A binder for this PepSY domain-containing protein from Pseudomonadota faced a mixed chemical problem. The site combined strands rich in glutamate with neighboring helices that offered leucine, alanine and valine. Carboxylates are costly to strip of water unless polar partners replace it, whereas hydrocarbon surfaces call for a close nonpolar fit. All structures and effects on binding described here were computed, not measured, and may be mistaken.

Target sequence: MAGDDIGHQEARRLVQEGRILPLAAILDGVGQKVPGEVLEVELEFDDGTYVYELKILGRNGRVQEVEVDAPSGTILKIEDDD

Starting binder, a minibinder of 83 residues: SKEDELADELLKELEKFAEKIRKGEATEEDKEKLVEKIREIFKKYNVDYTIEVYEHSILVRSKKAGLFFVLNLLNGKVNVFPA

Folding the sequences together gives this model.
């Protein structure tokens, strides 16, 4: 397997099969709790599930890393990336 | 498919600009040209879209095409995902 990162073609297939939520839905949910500019998005298969990993830059200049369960949209972890 | 061709064309232009960022060679003029090229591509495929230009990122989205691009202006990383 080509590592943990999932490319956009596979992500599209997973969305079409109903196995993960599309990015727009994930960002709507995350934006309510972690405001800021979205800088990066990764999709990984980790610990038995698909996880969106987001880097979000807040107005205070701090970057937060947010992990989201891709099938459900549940926020799993929020860390400061200072 | 038409969406795949659109995505490939957009990604090519985004990566070209991102390479300039990574080399420290990107200018504001380059950014303006990128945004205009993205508009031209969407018009070519006759697909509705939005472009959001922030201080540290550019987001390009088309719900109809099922595409969401995120360009990190700080490091030149480009991500594409289903919208």

Each round was compared with the working design, the best one found up to that point.

## Round 1: H56Y

With H56Y, predicted binding was unchanged. The binder's loop histidine had packed against target E37 and L57 and hydrogen-bonded to E37. Tyrosine preserved the packing and the backbone hydrogen bond but lost the side-chain bond, which therefore seemed dispensable. The starting design was retained.

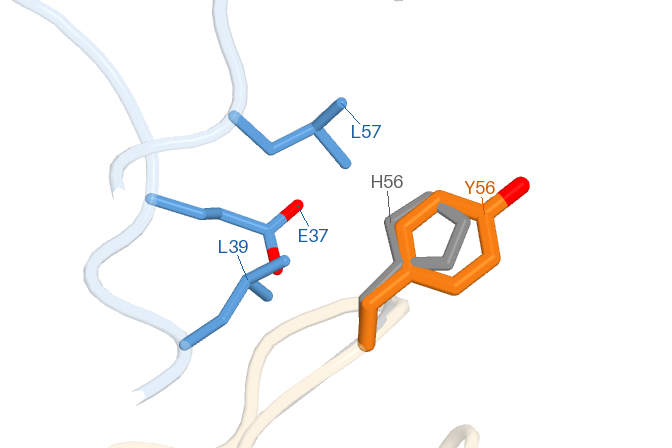
H56Y beside target E37, L39 and L57, with the old side chain gray, the new one orange and target residues blue. In every panel, a dashed line is a polar contact in that particular model; the text counts only contacts that most of the models share.

## Round 2: L11Q

L11Q was computed to be neutral. Neither leucine nor glutamine at this position in the binder's first helix made steady contact with the target, and leucine stayed.

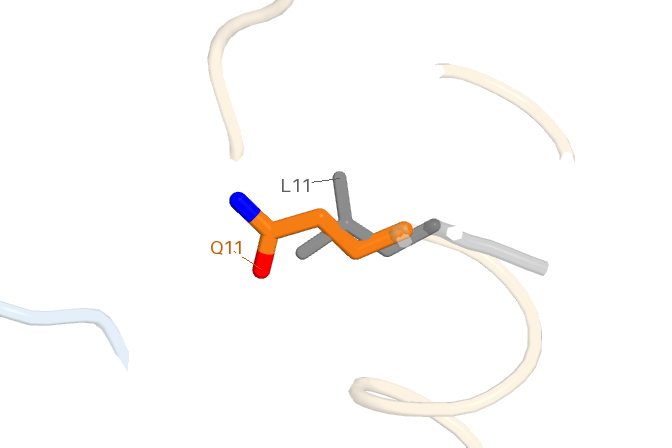
L11Q, with no target residue near enough to be drawn.

## Round 3: D4S

D4S left predicted binding unchanged. It removed a salt bridge from the binder's first helix to target R12, and serine found no lasting partner. Exposed ion pairs often earn little more than the hydration they displace, which may explain the indifference. D4 was kept.

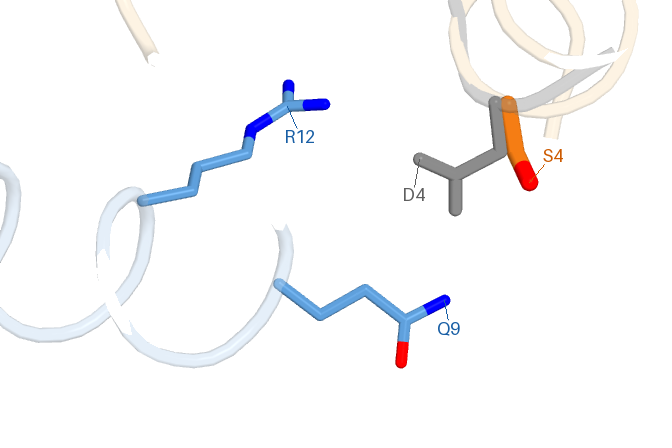
D4S with target Q9 and R12.

## Round 4: S57G

S57G was predicted to destabilize the complex. From the binder's second strand, serine had hydrogen-bonded to target E37 and the backbone of V38. Glycine only grazed E37, and binder H56 also lost its packing there. The missing hydroxyl and a more flexible strand could both have contributed, and the substitution was dropped.

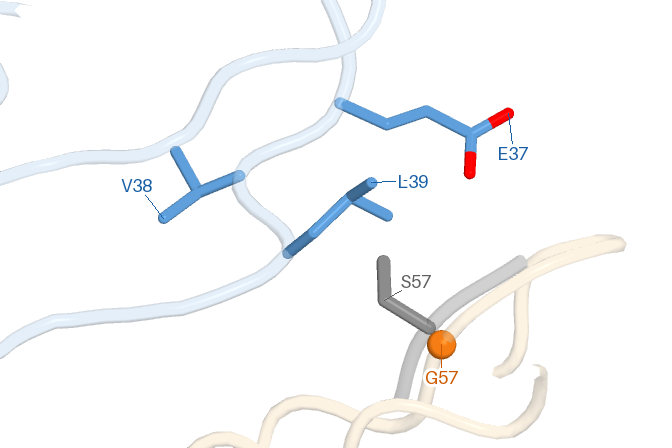
S57G with target E37, V38 and L39.

## Round 5: L34V/Y54N/E55P/F68I

L34V/Y54N/E55P/F68I improved predicted binding. Binder E55 had placed a negative charge near target E37, and proline removed that likely repulsion. On the third strand, isoleucine at 68 retained phenylalanine's packing on target L23 and A24, though not L27. Position 54 still lay against E37, and position 34 remained without steady target contact. Charge relief was a plausible cause, but no substitution was tested separately here. All four entered the working design.

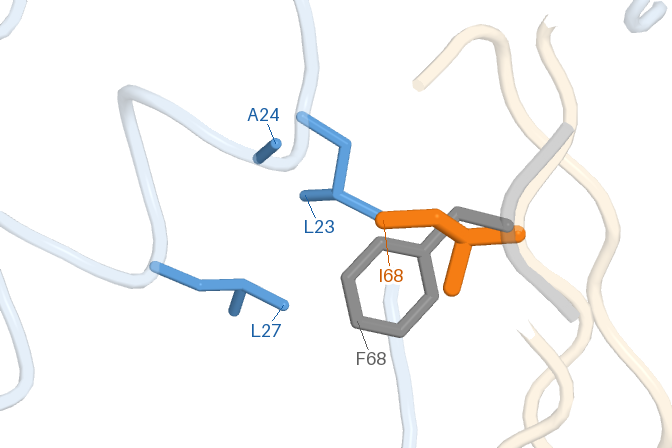
F68I with target L23, A24 and L27.

## Round 6: I68E

I68E was computed to be strongly unfavorable. Glutamate still touched target L23 but lost isoleucine's contact with A24. A carboxylate pressed against this nonpolar helix would surrender water without gaining a partner, the probable source of the penalty. Isoleucine stayed.

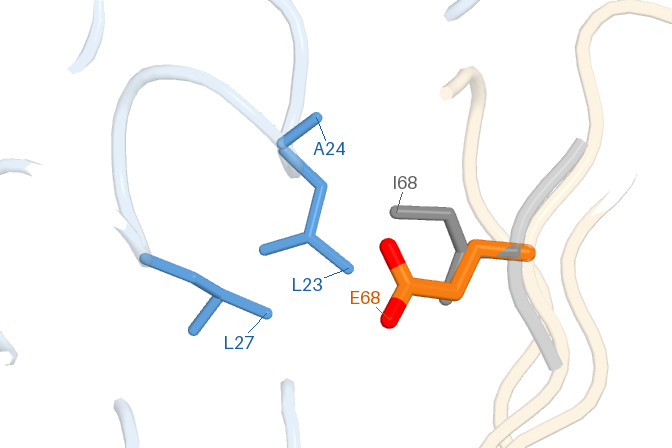
I68E with target L23, A24 and L27.

## Round 7: N54Y

Predicted binding was unchanged by N54Y, which restored the original residue in the binder's first strand. Both side chains packed on target E37, suggesting that the gain in round 5 had come from the other substitutions. Asparagine was retained.

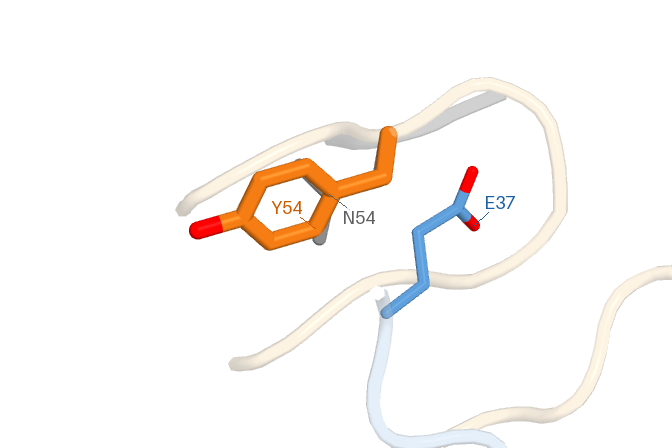
N54Y with target E37.

## Round 8: S1Q

S1Q had no appreciable effect on predicted binding. The binder's N-terminal residue made no persistent target contact in either form, and the working design stood.

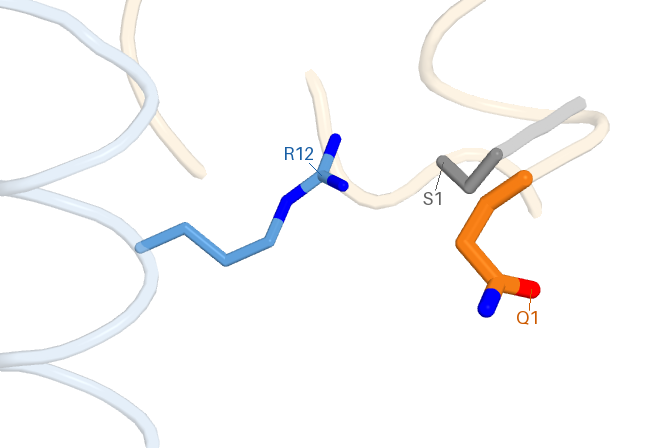
S1Q with target R12.

## Round 9: N54S/P55R/H56R/F81I

N54S/P55R/H56R/F81I sharply reduced predicted binding. Arginine at 56 kept histidine's packing on target L57 but lost all contact with E37, and arginine at 55 found no steady partner. Positive charge near an acid thus did not guarantee a salt bridge. Binder S54 gained a hydrogen bond to E37, I81 added target Y52 to phenylalanine's contacts, and binder A7 and D8 reached target H8. Disruption of the loop at E37 may have outweighed these additions, although the cause was not isolated. The set was discarded.

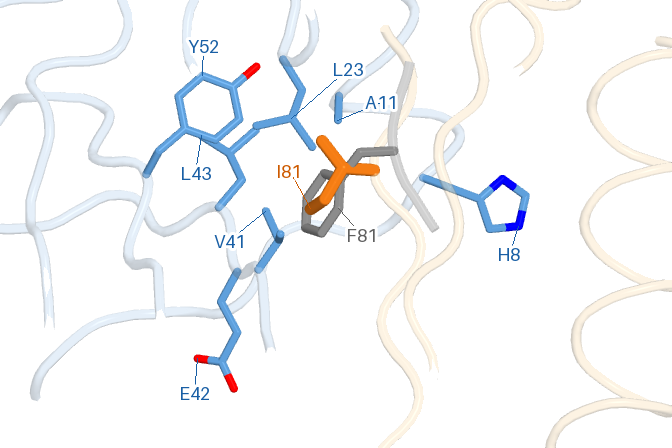
F81I with target H8, A11, L23, V41, E42, L43 and Y52.

## Round 10: F81L

F81L was predicted to stabilize the complex. On the binder's fourth strand, leucine kept the packing against target L23, V41 and E42 while exchanging L43 for Y52. Binder S57 also came to rest on target L39, and binder V70 on V41. The smaller, more flexible side chain perhaps allowed the sheet to seat more closely. L81 was carried forward.

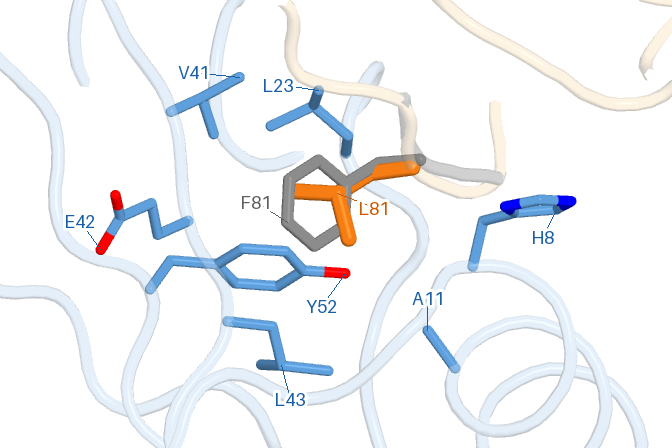
F81L with target H8, A11, L23, V41, E42, L43 and Y52.

## Round 11: D4A/S57A/A65L/V70P

D4A/S57A/A65L/V70P was computed to be highly unfavorable. Alanine at 57 lacked the hydroxyl that had bonded to target E37 and V38, and proline at 70 lost valine's packing on target V41. Binder N79 also lost its hydrogen bond to the V41 backbone, consistent with proline distorting the sheet. The salt bridge from position 4 to target R12 disappeared, while L65 gained a backbone hydrogen bond to that arginine. Blame could not be assigned to one substitution, and none was kept.

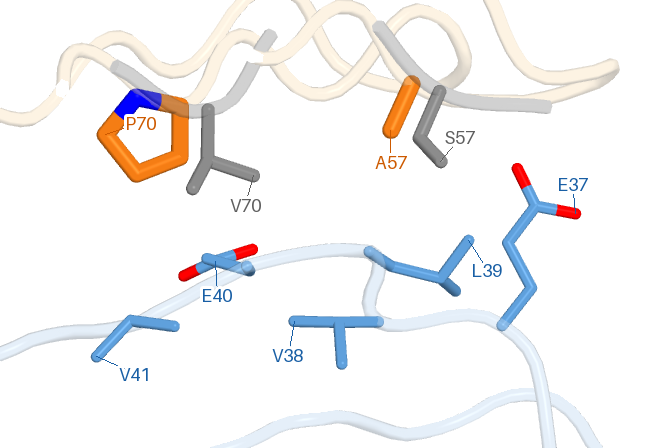
S57A and V70P with target E37, V38, L39, E40 and V41.

## Round 12: N79K

For N79K, predicted binding was unchanged. Lysine on the binder's fourth strand still packed on target V41, but traded asparagine's hydrogen bond to that residue's backbone for a salt bridge with E42. The interactions appeared to be of similar worth, and N79 remained.

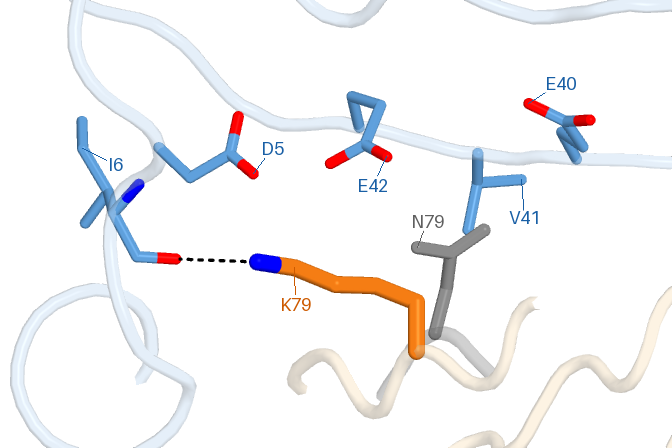
N79K with target D5, I6, E40, V41 and E42.

## Round 13: L59N/L71I/N72I/K77M

L59N/L71I/N72I/K77M was predicted to destabilize the complex severely. No reliable binding arrangement emerged, so new contacts could not be read. Previously, binder N72 had hydrogen-bonded to target E40, and K77 had formed salt bridges with E40 and E42. Nonpolar replacements could supply neither interaction. Binder L59 and L71 had only brushed the target, but changing them might have disturbed the fold. The working design was left as it was.

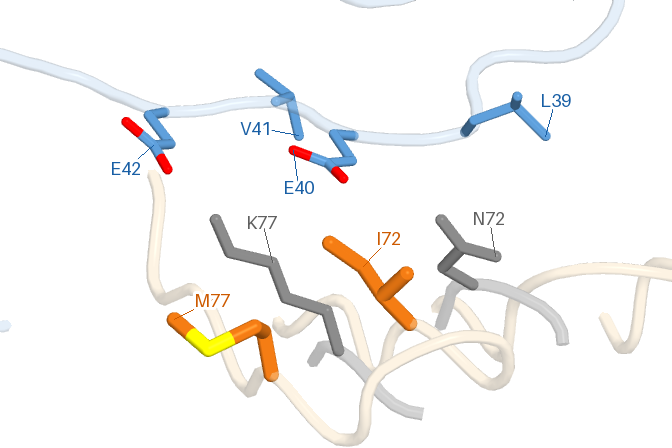
N72I and K77M with target L39, E40, V41 and E42.

## Round 14: N54K/V70I/N75D/N79Q

N54K/V70I/N75D/N79Q reduced predicted binding. Asparagine at binder loop position 75 had hydrogen-bonded to target E40, whereas aspartate, sharing that residue's charge, made no steady contact. K54, I70 and Q79 preserved much of their predecessors' interactions, but binder S57 lost its bond to target V38 and its packing on E37 and L39. A new salt bridge between binder R61 and target D28 evidently did not compensate. The individual effects were unresolved, and the set was dropped.

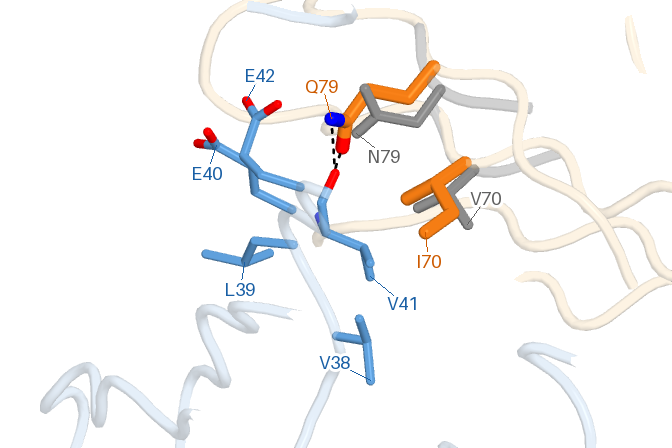
N79Q and V70I with target V38, L39, E40, V41 and E42.

## Round 15: V80K

V80K was computed to be unfavorable. Like valine, lysine on the binder's fourth strand packed on target H8, and binder P82 now did too. However, binder V70 lost contact with target V41, and binder L81 with Y52. The cost may have come from this loosening of nearby packing. Valine stayed.

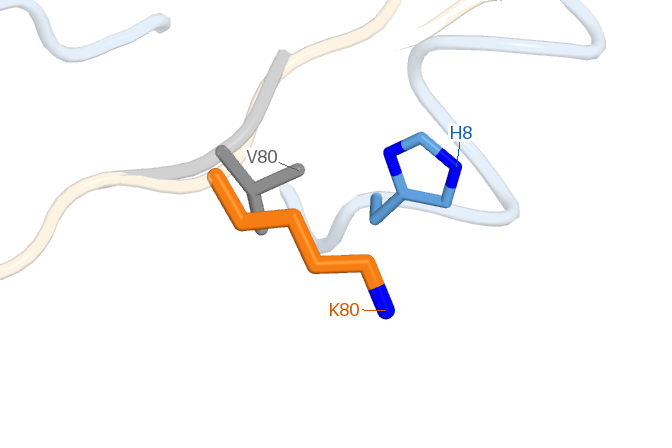
V80K with target H8.

## Round 16: A65L/L71I/K77Y/P82E

Predicted binding was greatly reduced by A65L/L71I/K77Y/P82E. Tyrosine at 77 lay against target E40 but could not maintain lysine's salt bridges with E40 and E42. Glutamate at 82 kept proline's contacts and paired with target R12, although it brought charge close to nonpolar A11 and V15. L65 bonded to R12 through the backbone, and I71 remained peripheral. Binder D4 lost R12, and binder I68 lost target A24. Several explanations fitted, and the set was not adopted.

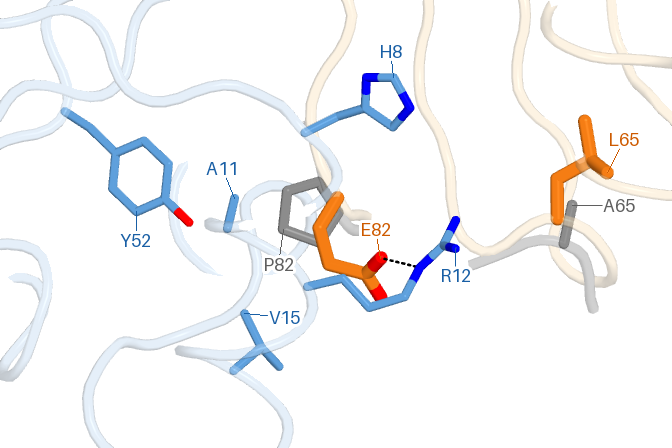
P82E and A65L with target H8, A11, R12, V15 and Y52.

## Round 17: F17Y/L81V/P82S/A83V

F17Y/L81V/P82S/A83V was predicted to be strongly destabilizing. The shorter valine at 81 no longer reached target E42 or Y52, and serine at 82 touched H8 but lost proline's packing on V15. The backbone hydrogen bonds from binder positions 82 and 83 to target L23 and A24 also vanished, while position 17 stayed out of contact. Together, the changes seemed to unseat the binder's C-terminal end. All were discarded.

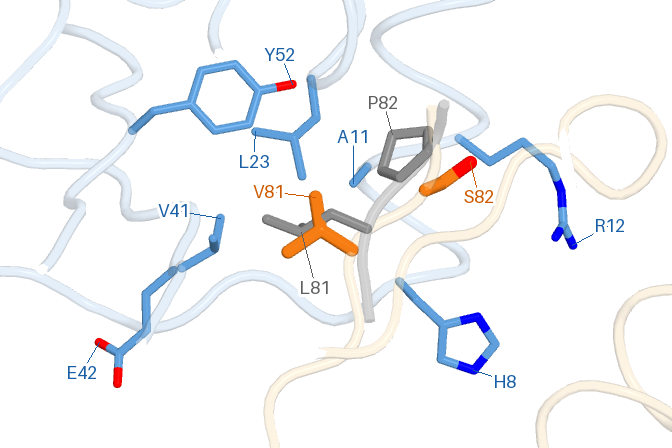
P82S and L81V with target H8, A11, R12, L23, V41, E42 and Y52.

## Round 18: K64E/V80Y

K64E/V80Y was computed to be favorable. Tyrosine preserved valine's packing on target H8 and added a hydrogen bond to it, although binder A83 lost its backbone bond to target A24. Loop position 64 had no steady target contact before or after. Tyrosine offered the more direct explanation, but an effect of the charge reversal could not be excluded. Both were kept.

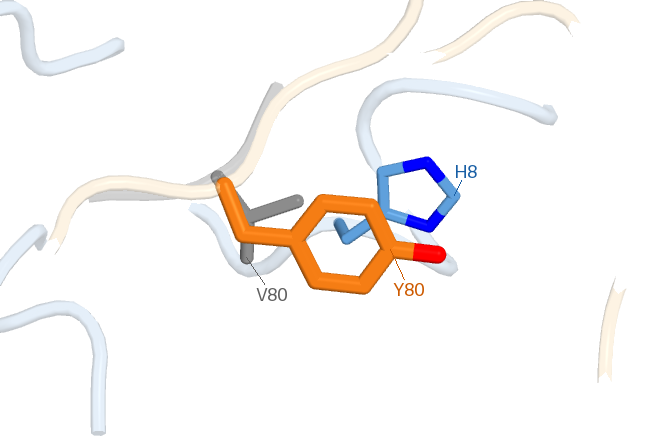
V80Y with target H8.

## The resulting design

The best design overall came from round 18 and carried L34V/Y54N/E55P/K64E/F68I/V80Y/F81L. Its predicted binding was greatly improved over the start, and its interface was modelled with confidence.

Final sequence: SKEDELADELLKELEKFAEKIRKGEATEEDKEKVVEKIREIFKKYNVDYTIEVNPHSILVRSKEAGLIFVLNLLNGKVNYLPA

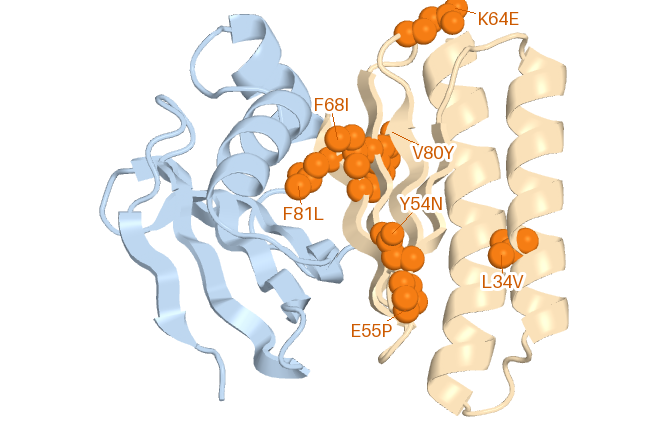
The final complex, with the target pale blue, the binder pale orange and side chains that differ from the start as orange spheres.

## What the site favored

Along the target's acidic strands, the predictions favored well-placed hydrogen-bond donors. Binder H56 and S57 met target E37, with S57 also reaching the V38 backbone. Binder N72, N75 and K77 surrounded target E40, and K77 extended to E42. Tyrosine was tolerated at 56 and lysine at 79, and position 54 accepted either asparagine or tyrosine.

On the nonpolar surface, the predictions favored aliphatic side chains: binder I68 against target L23 and A24, V70 against L39 and V41, L81 against L23, V41 and Y52, and P82 against A11 and V15. Leucine was preferred to phenylalanine at 81, and the best design placed tyrosine at 80 against target H8.

Single substitutions argued against glycine at binder position 57, glutamate at 68 and lysine at 80. Combined substitutions suggested, less firmly, avoiding acids at 55 and 75, proline at 70, nonpolar residues at 72 and 77, and the replacement of P82. Neither removing the salt bridge at position 4 nor introducing one at 79 changed predicted binding, so the site appeared to reward close packing and satisfied polar groups more than additional ion pairs.